Mutating a nanobody against the Clostridial protease Prp

The target is the ribosomal processing cysteine protease Prp from Clostridia: MINAEFFSLPTGELIGYRIKGHSDMAESGQDILCAFVSSAAILTANTISEVIKAKADIYDDDGEVYVMIKRSDAVLCKDILEGLKLHLINTEEMYPNNLTVNYTEV

The starting binder is a 115-residue nanobody: QVQLVESGGGLVQAGGSLRLSCAASGFTDRILMYYWYRQAPGKEREWVAAINRKGTFTEYADSVKGRFTISRDNAKNTVYLQMNSLKPEDTAVYYCYVLGRSSYWGQGTQVTVSA

Computed backbone of the complex, before any changes:
Amino acid sequence: MINAEFFSLPTGELIGYRIKGHSDMAESGQDILCAFVSSAAILTANTISEVIKAKADIYDDDGEVYVMIKRSDAVLCKDILEGLKLHLINTEEMYPNNLTVNYTEV
Amino acid sequence: QVQLVESGGGLVQAGGSLRLSCAASGFTDRILMYYWYRQAPGKEREWVAAINRKGTFTEYADSVKGRFTISRDNAKNTVYLQMNSLKPEDTAVYYCYVLGRSSYWGQGTQVTVSA
Repeated sequence: MINAEFFSLPTGELIGYRIKGHSDMAESGQDILCAFVSSAAILTANTISEVIKAKADIYDDDGEVYVMIKRSDAVLCKDILEGLKLHLINTEEMYPNNLTVNYTEV
Repeated sequence: QVQLVESGGGLVQAGGSLRLSCAASGFTDRILMYYWYRQAPGKEREWVAAINRKGTFTEYADSVKGRFTISRDNAKNTVYLQMNSLKPEDTAVYYCYVLGRSSYWGQGTQVTVSA
């Protein structure tokens, strides 16, 4: 099970995400899904840090990608985060038993 | 069991200082962020400050910037809020909130600032 969690402000504005999980015993479909989700998560993190240059706390280790953007820079990342959210919601519809998308207000 | 215990609240005159503490115990996974929130009577809870696990990422609400400092003691698993130049508008219950594997709230500590 892959868990995608988006962090939001009380206004609904997104400011980050955490994507983690995999099976210790990989099935062919699960391996492809993990790669698909990981690629999107890492592309988003690199765009935030290296292209947009928003101030953020970013980790990519141990099967987890985590991004938390400073609230002052959240507006710079609105579109890329909404894009990742849309992408993962569509993926969840295709793989409802293998990916979940959840939200945590901060 | 995960527990967050806030302390250091009390009554103080305007212009004074207080230091809040939040002791975290029972965590088995990586803590990502520590937050302070506050809630005044009849108001919605509002974010005050944030610090990441390593102490390299700090952020403050505009209303407290320059007056409050969030910090963390790595050895004690404790986060602090140093509150200086306190105003009556800072009167609230202050809550520790920790983002780890799940999100956890403390019980709150009352801060009252008299004119």

Numbering runs sequentially along each chain, with no antibody scheme. Every structure and binding effect here is computed rather than measured.

The site is mostly β-strand. Prp offers nonpolar surface at F7, Y66, M68 and its terminal V106, amid charged residues such as R18, D57, K70 and R71. The nanobody's CDR2 lies against Prp A56, D57 and the stretch from K70 to S72. CDR1 reaches Prp R18, Y66 and V106, and its R30 forms salt bridges with Prp D61 and D62. CDR3 meets Prp F7, R18, E105 and V106, while framework residues Y37 and W47 rest on Prp V106 and R71, respectively. All mutations are in the nanobody, and each round builds on the best design so far, the template.

Round 1 is L32I/Y34T, both in CDR1. L32 lies against Prp R18 and Y66, while Y34 has no lasting contact with the target. The predicted interaction gains strength, and the variant becomes the template. I32 touches the same partners and T34 still has none, so the contacts at these positions do not explain the gain.

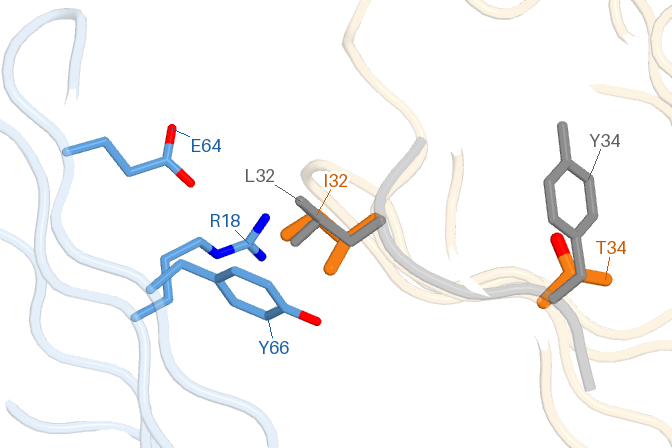
L32I/Y34T near Prp R18, E64 and Y66, with old side chains in gray, new ones in orange and target residues in blue. Each close-up shows one of several predicted models, with close polar atoms joined by dashes; the discussion ignores those that don't recur across predictions.

Round 2 is F57I/S103K. F57 in CDR2 covers Prp A56, D57, I69 and K70, and S103 in CDR3 grazes Prp T104. The computed verdict is a badly impaired binder, and the template stays. No reliable pose emerges. A smaller, branched isoleucine probably cannot replace the broad ring, though the lysine may share the blame.

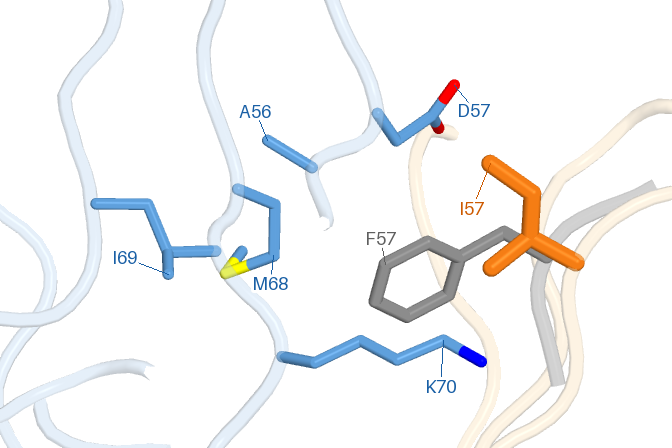
F57I overlaid on the template's pose, with Prp A56, D57, M68, I69 and K70.

Round 3 brings T58F/E59F to CDR2. The T58 backbone hydrogen-bonds to Prp K70, while E59 lies along Prp K70 and R71 and bonds to the backbone of R71 and S72. The pair is a large predicted loss for binding and is dropped. The variant cannot be placed with confidence, but phenylalanine has no way to make the glutamate's hydrogen bonds, which is one likely cost.

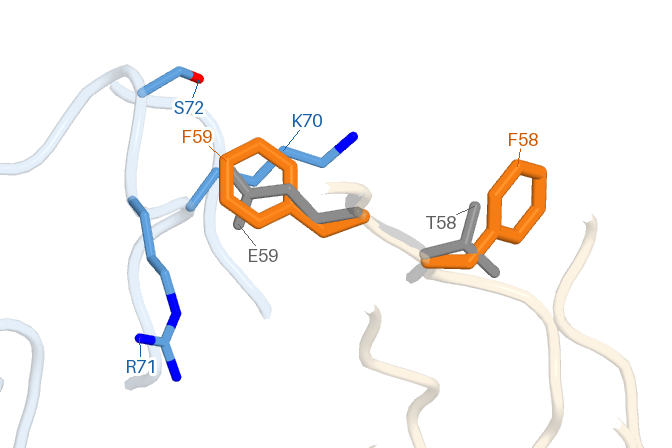
T58F/E59F overlaid on the template's pose, with Prp K70, R71 and S72.

Round 4 is I32S/Y35R. In CDR1, I32 rests on Prp R18 and Y66, and Y35 on Prp V106. Modelling suggests much poorer binding, so the template is unchanged. There is no trustworthy geometry to inspect. Both mutations put strongly polar groups where side chains had been packing, and the arginine may also be unwelcome near Prp R71.

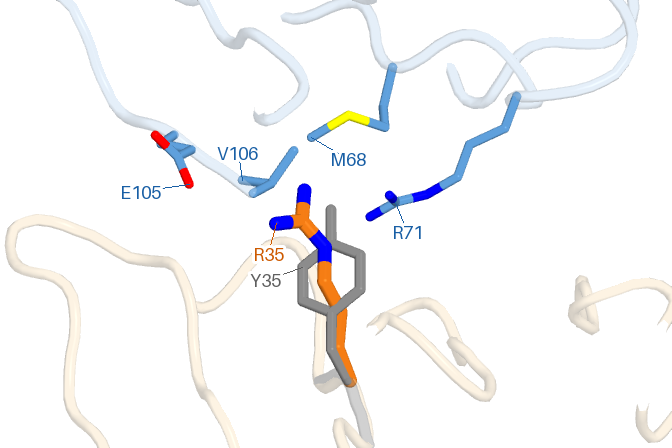
Y35R overlaid on the template's pose, with Prp M68, R71, E105 and V106.

Round 5 is Y35L/N52F. Y35 leans on Prp V106, and N52 in CDR2 sits against Prp D57 and hydrogen-bonds to it. Predicted affinity worsens, and neither mutation is kept. L35 still reaches V106, and F52 spreads over Prp D57, M68, I69 and K70 without the hydrogen bond. Nearby packing rearranges, and the bonds from Y37 to Prp R71 and from T58 to Prp K70 disappear. The added nonpolar contact apparently does not repay the lost polar ones.

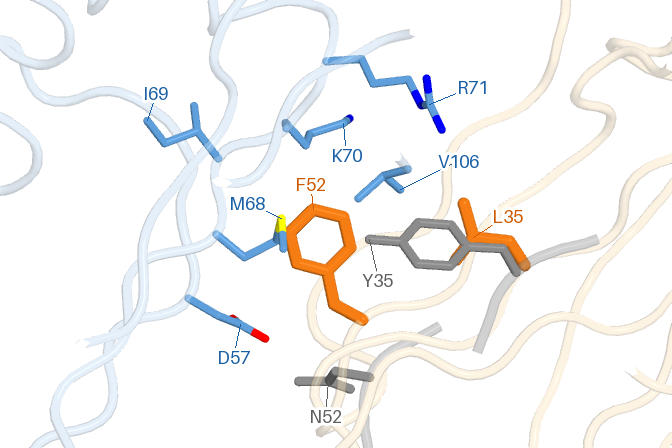
Y35L/N52F with Prp D57, M68, I69, K70, R71 and V106.

Round 6, N52D/E59A, changes the amide bonded to Prp D57 and the glutamate bonded to the backbone of Prp R71 and S72. The modelled interaction loses a great deal of strength, and the template stands. The pose is uncertain, but either mutation could hurt: aspartate would face another carboxylate, and alanine cannot supply the glutamate's bonds.

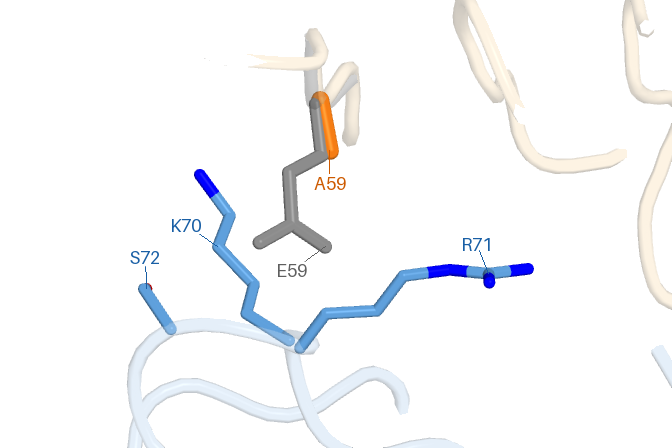
E59A overlaid on the template's pose, with Prp K70, R71 and S72.

Round 7 is Y97S/L99A in CDR3. Y97 bonds to the backbone of Prp E105 and touches V106, while L99 sits against Prp F7. The prediction is an impaired binder, which is set aside. S97 loses steady contact, A99 still meets F7, and the nanobody shifts. I32 picks up Prp F7 and M68, but R30 leaves Prp Y59, G100 loses its bond to Prp R18, and R53 comes close to that same arginine. The larger side chains may help hold the nanobody's orientation.

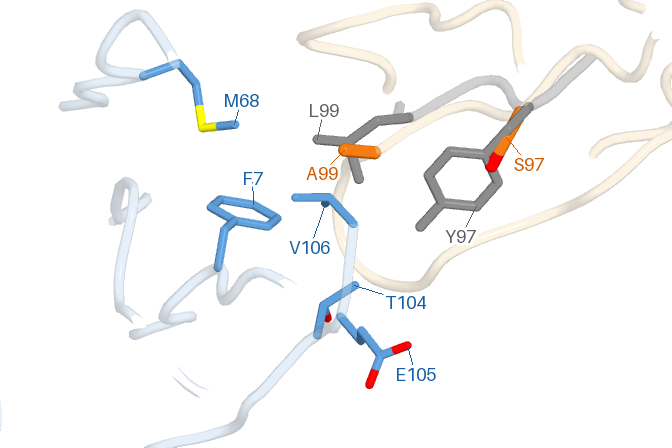
Y97S/L99A with Prp F7, M68, T104, E105 and V106.

Round 8 is I32L/R101G. I32 contacts Prp R18 and Y66, and R101 in CDR3 bonds to R18 through its backbone. This is a predicted gain for binding, and both mutations enter the template. The restored leucine has the same partners, and glycine keeps the backbone bond. Removing a positive charge near Prp R18 plausibly helps, though the two mutations are not tested separately.

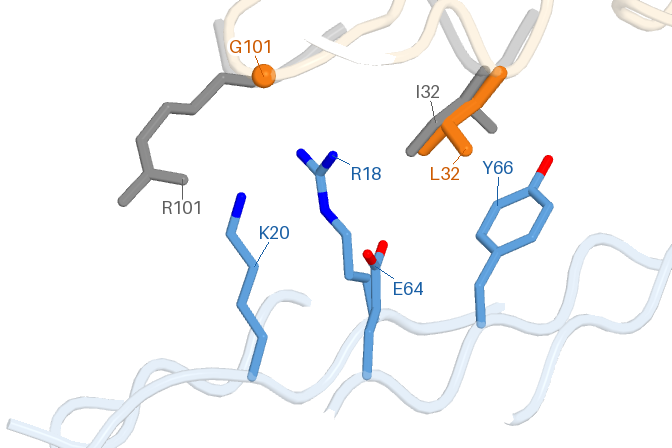
I32L/R101G with Prp R18, K20, E64 and Y66.

Round 9 is R53Q/G100T. R53 in CDR2 has no stable partner on the target, and the G100 backbone bonds to Prp R18. The calculation suggests better binding, making this the new template. Q53 also stays out of contact, and T100 only brushes Prp E5 and R18. Meanwhile R30 trades its hydrogen bond to Prp Y59 for a salt bridge with E64, which puts it near the like charge of Prp R18. The bridge or the lower positive charge may help, but these mixed changes give no clear explanation.

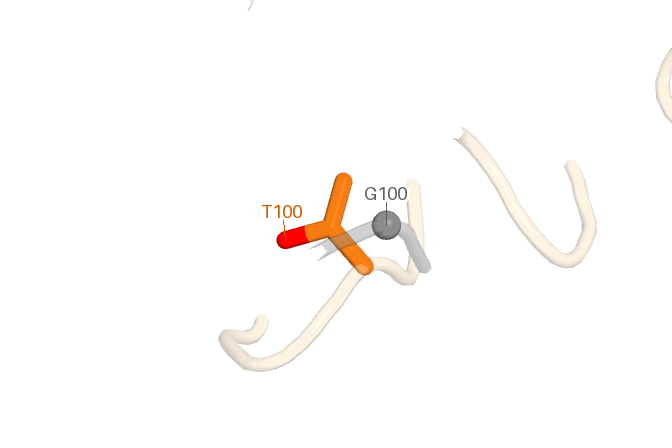
G100T, with no Prp residue close enough to be drawn.

Round 10 is R30T/L32K. R30 pairs with Prp E64 and lies on Y59, close to R18. L32 sits against Prp R18 and Y66, with a backbone bond to the latter. Expected affinity falls, and the template is retained. T30 makes no lasting contact, while K32 takes over the bridge to E64 and stays on Y66, without the R18 packing or the backbone bond. Relocating the salt bridge seems not to make up for the contacts given away.

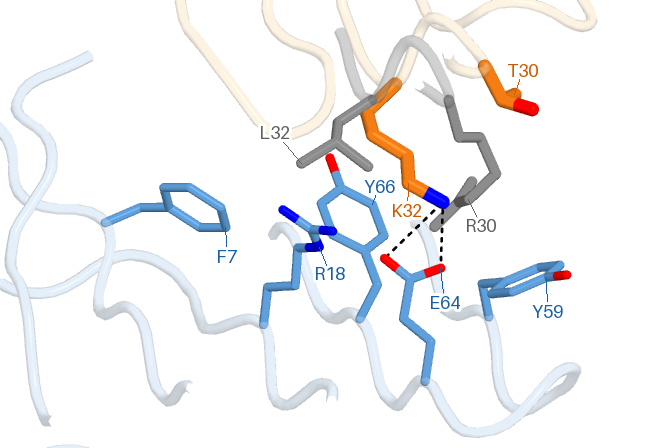
R30T/L32K with Prp F7, R18, Y59, E64 and Y66.

Round 11 is M33W/T58W. M33 in CDR1 touches Prp M68, and T58 has its backbone bond to Prp K70. The predicted interaction is far weaker than the template's, and the variant is dropped. Yet W58 keeps that bond, and W33 lies on Prp D57 and M68 while hydrogen-bonding to D57 and Y66. L32 gains Prp F7, and F57 exchanges Prp I69 for K55. The contacts do not account for so large a loss, although strain from two bulky rings is possible.

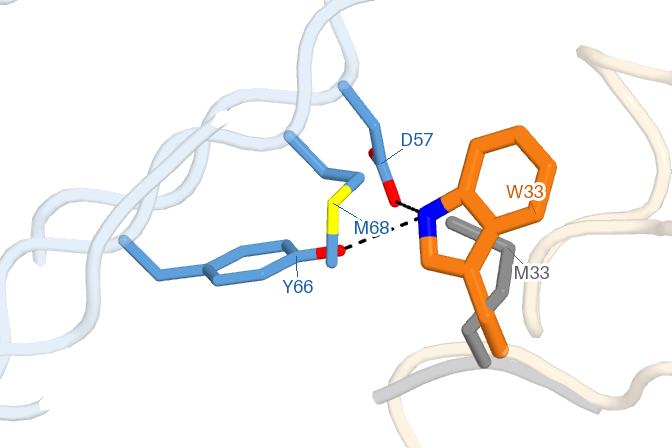
M33W with Prp D57, Y66 and M68.

Round 12 is D29E/E59K. D29 in CDR1 forms salt bridges with Prp R18 and K20, and E59 holds the backbone of Prp R71 and S72. The computed verdict is a severely impaired binder, so the template stays. No dependable pose is found. D29E conserves charge, whereas E59K would put a positive group beside Prp K70 and R71, making it the likelier, though unproven, cause.

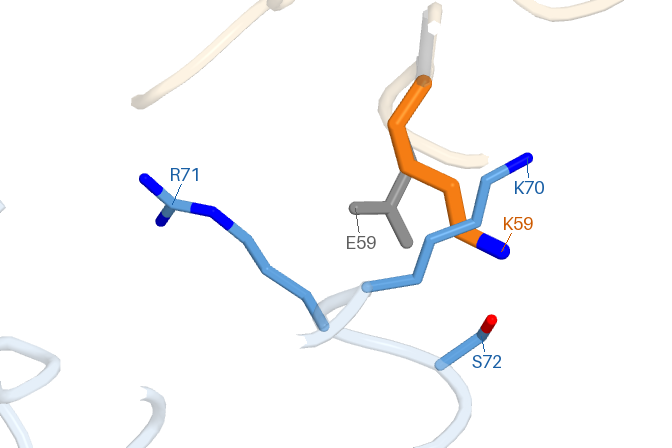
E59K overlaid on the template's pose, with Prp K70, R71 and S72.

Round 13 is F57N/L99R. F57 spans Prp A56, D57, I69 and K70, and L99 meets Prp F7. Together they are a heavy predicted loss for binding, and neither is kept. The binding mode is unresolved. Both swap a hydrophobic side chain for a polar one, presumably weakening two separate patches at once.

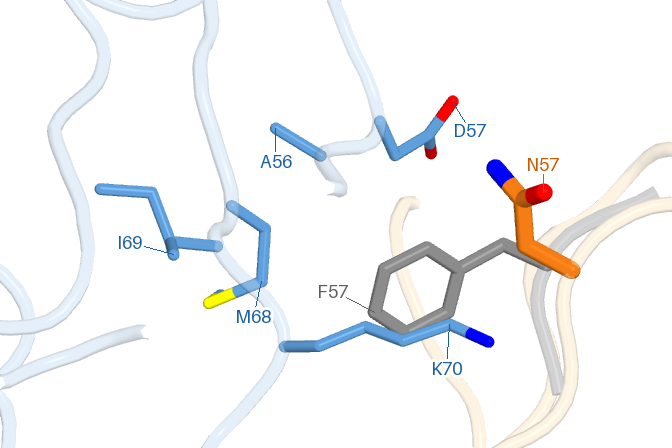
F57N overlaid on the template's pose, with Prp A56, D57, M68, I69 and K70.

Round 14 is Y97P/L99P. In this template Y97 only skims Prp T104, E105 and V106, while L99 remains on Prp F7. Modelling suggests far poorer binding, and the template holds. P97 has no steady partner, P99 leaves F7 to graze T104 and V106, and F57 loses Prp I69. Proline restricts the backbone and removes its amide hydrogen, so the pair may distort the base of CDR3.

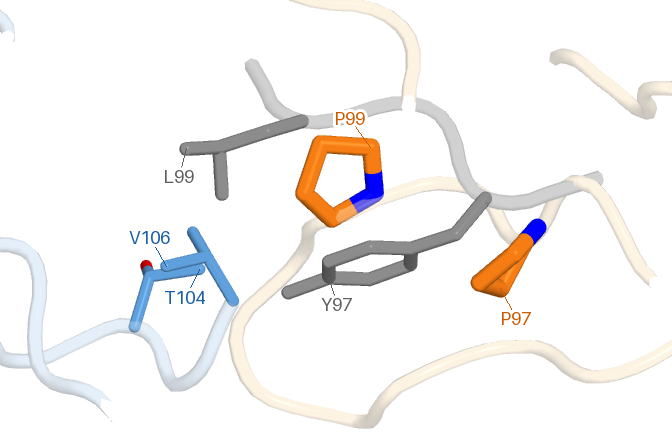
Y97P/L99P with Prp T104 and V106, the template overlaid on the variant's pose.

Round 15 is L32F/E59N. L32 fits against Prp R18 and Y66, and E59 runs along Prp K70 to S72. Predicted affinity drops sharply, and the variant is discarded. Its placement is too uncertain to assign contacts. Asparagine is shorter than glutamate and uncharged, so it may miss the target backbone, while phenylalanine may crowd the space that leucine fills.

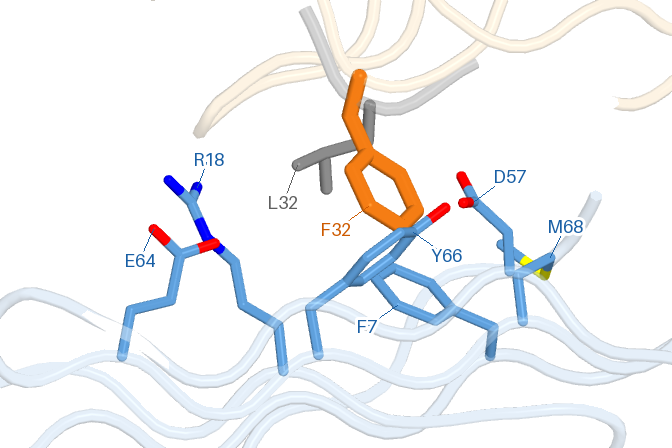
L32F overlaid on the template's pose, with Prp F7, R18, D57, E64, Y66 and M68.

Round 16 is D29S/F57G. D29 pairs with Prp R18 and K20, and F57 covers the patch around Prp A56 and I69. The modelled interaction loses much of its strength, leaving the template in place. No convincing pose results. Serine cannot form the salt bridges and glycine has no side chain to pack, so either could be responsible.

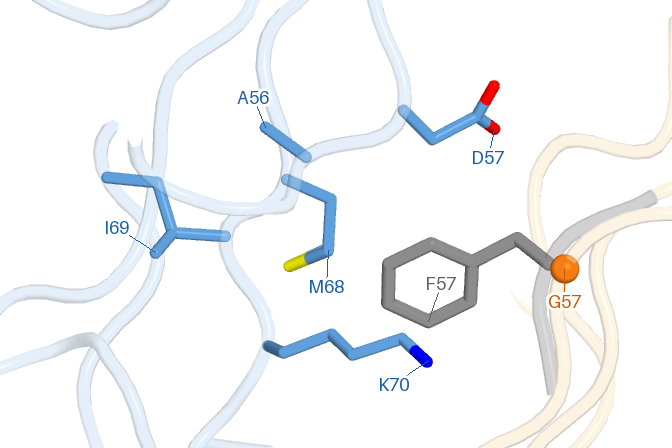
F57G overlaid on the template's pose, with Prp A56, D57, M68, I69 and K70.

Round 17 is T100S/G101S, at two CDR3 residues that lightly touch Prp E5 and R18. The prediction is a roughly equivalent binder, and the template is kept. S100 makes a backbone bond to R18, S101 just brushes it, and R30 is no longer close to that like charge. This edge of the interface seems to tolerate exchanges among small residues.

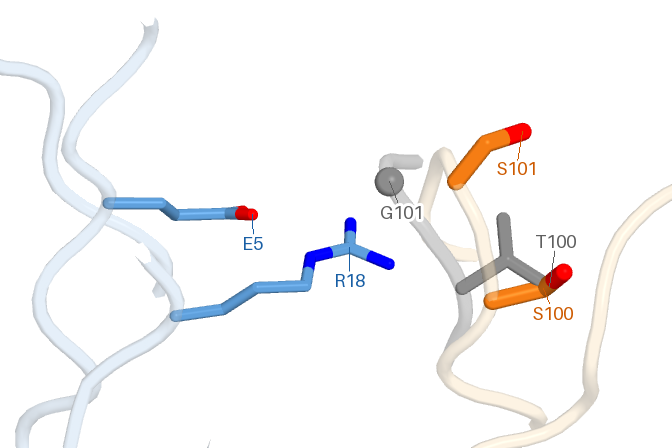
T100S/G101S with Prp E5 and R18.

The best design is therefore the template from round 9: QVQLVESGGGLVQAGGSLRLSCAASGFTDRILMTYWYRQAPGKEREWVAAINQKGTFTEYADSVKGRFTISRDNAKNTVYLQMNSLKPEDTAVYYCYVLTGSSYWGQGTQVTVSA

It carries Y34T/R53Q/G100T/R101G, with position 32 back at leucine. It is predicted to bind far better than the starting nanobody, and its interface is modelled with confidence.

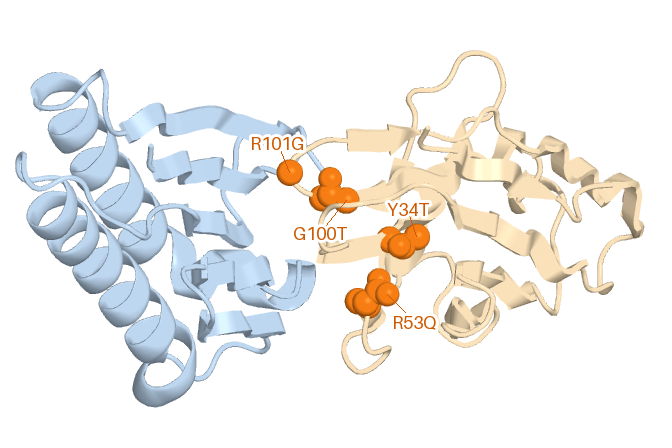
The final complex, with Prp in pale blue, the nanobody in pale orange and side chains that differ from the start as orange spheres.

The predictions favor keeping the central contacts and adjusting their surroundings, although paired mutations leave each residue's role an inference. In CDR2, they favor a glutamate at 59 for the backbone of Prp R71 and S72, an aromatic ring at 57 over Prp A56, D57, I69 and K70, and a neutral hydrogen-bond donor at 52 for Prp D57. Every variant that changes F57 or E59 fares far worse. In CDR1, they favor an acid at 29 for Prp R18 and K20, arginine at 30 for Prp Y59 and E64, leucine or isoleucine at 32 against Prp R18 and Y66, and methionine at 33 on Prp M68. Y35 and Y37 on Prp V106, W47 on Prp R71 and L99 on Prp F7 complete the packing.

The predicted gains come with smaller, uncharged residues at 34, 53 and 101 and a threonine at 100, all positions with little side-chain contact. The changes to avoid are those that strip or add charge to the hydrophobic contacts, set like charges against Prp D57 or K70 and R71, put prolines at the base of CDR3, or introduce bulky rings at the interface, even where they add contacts.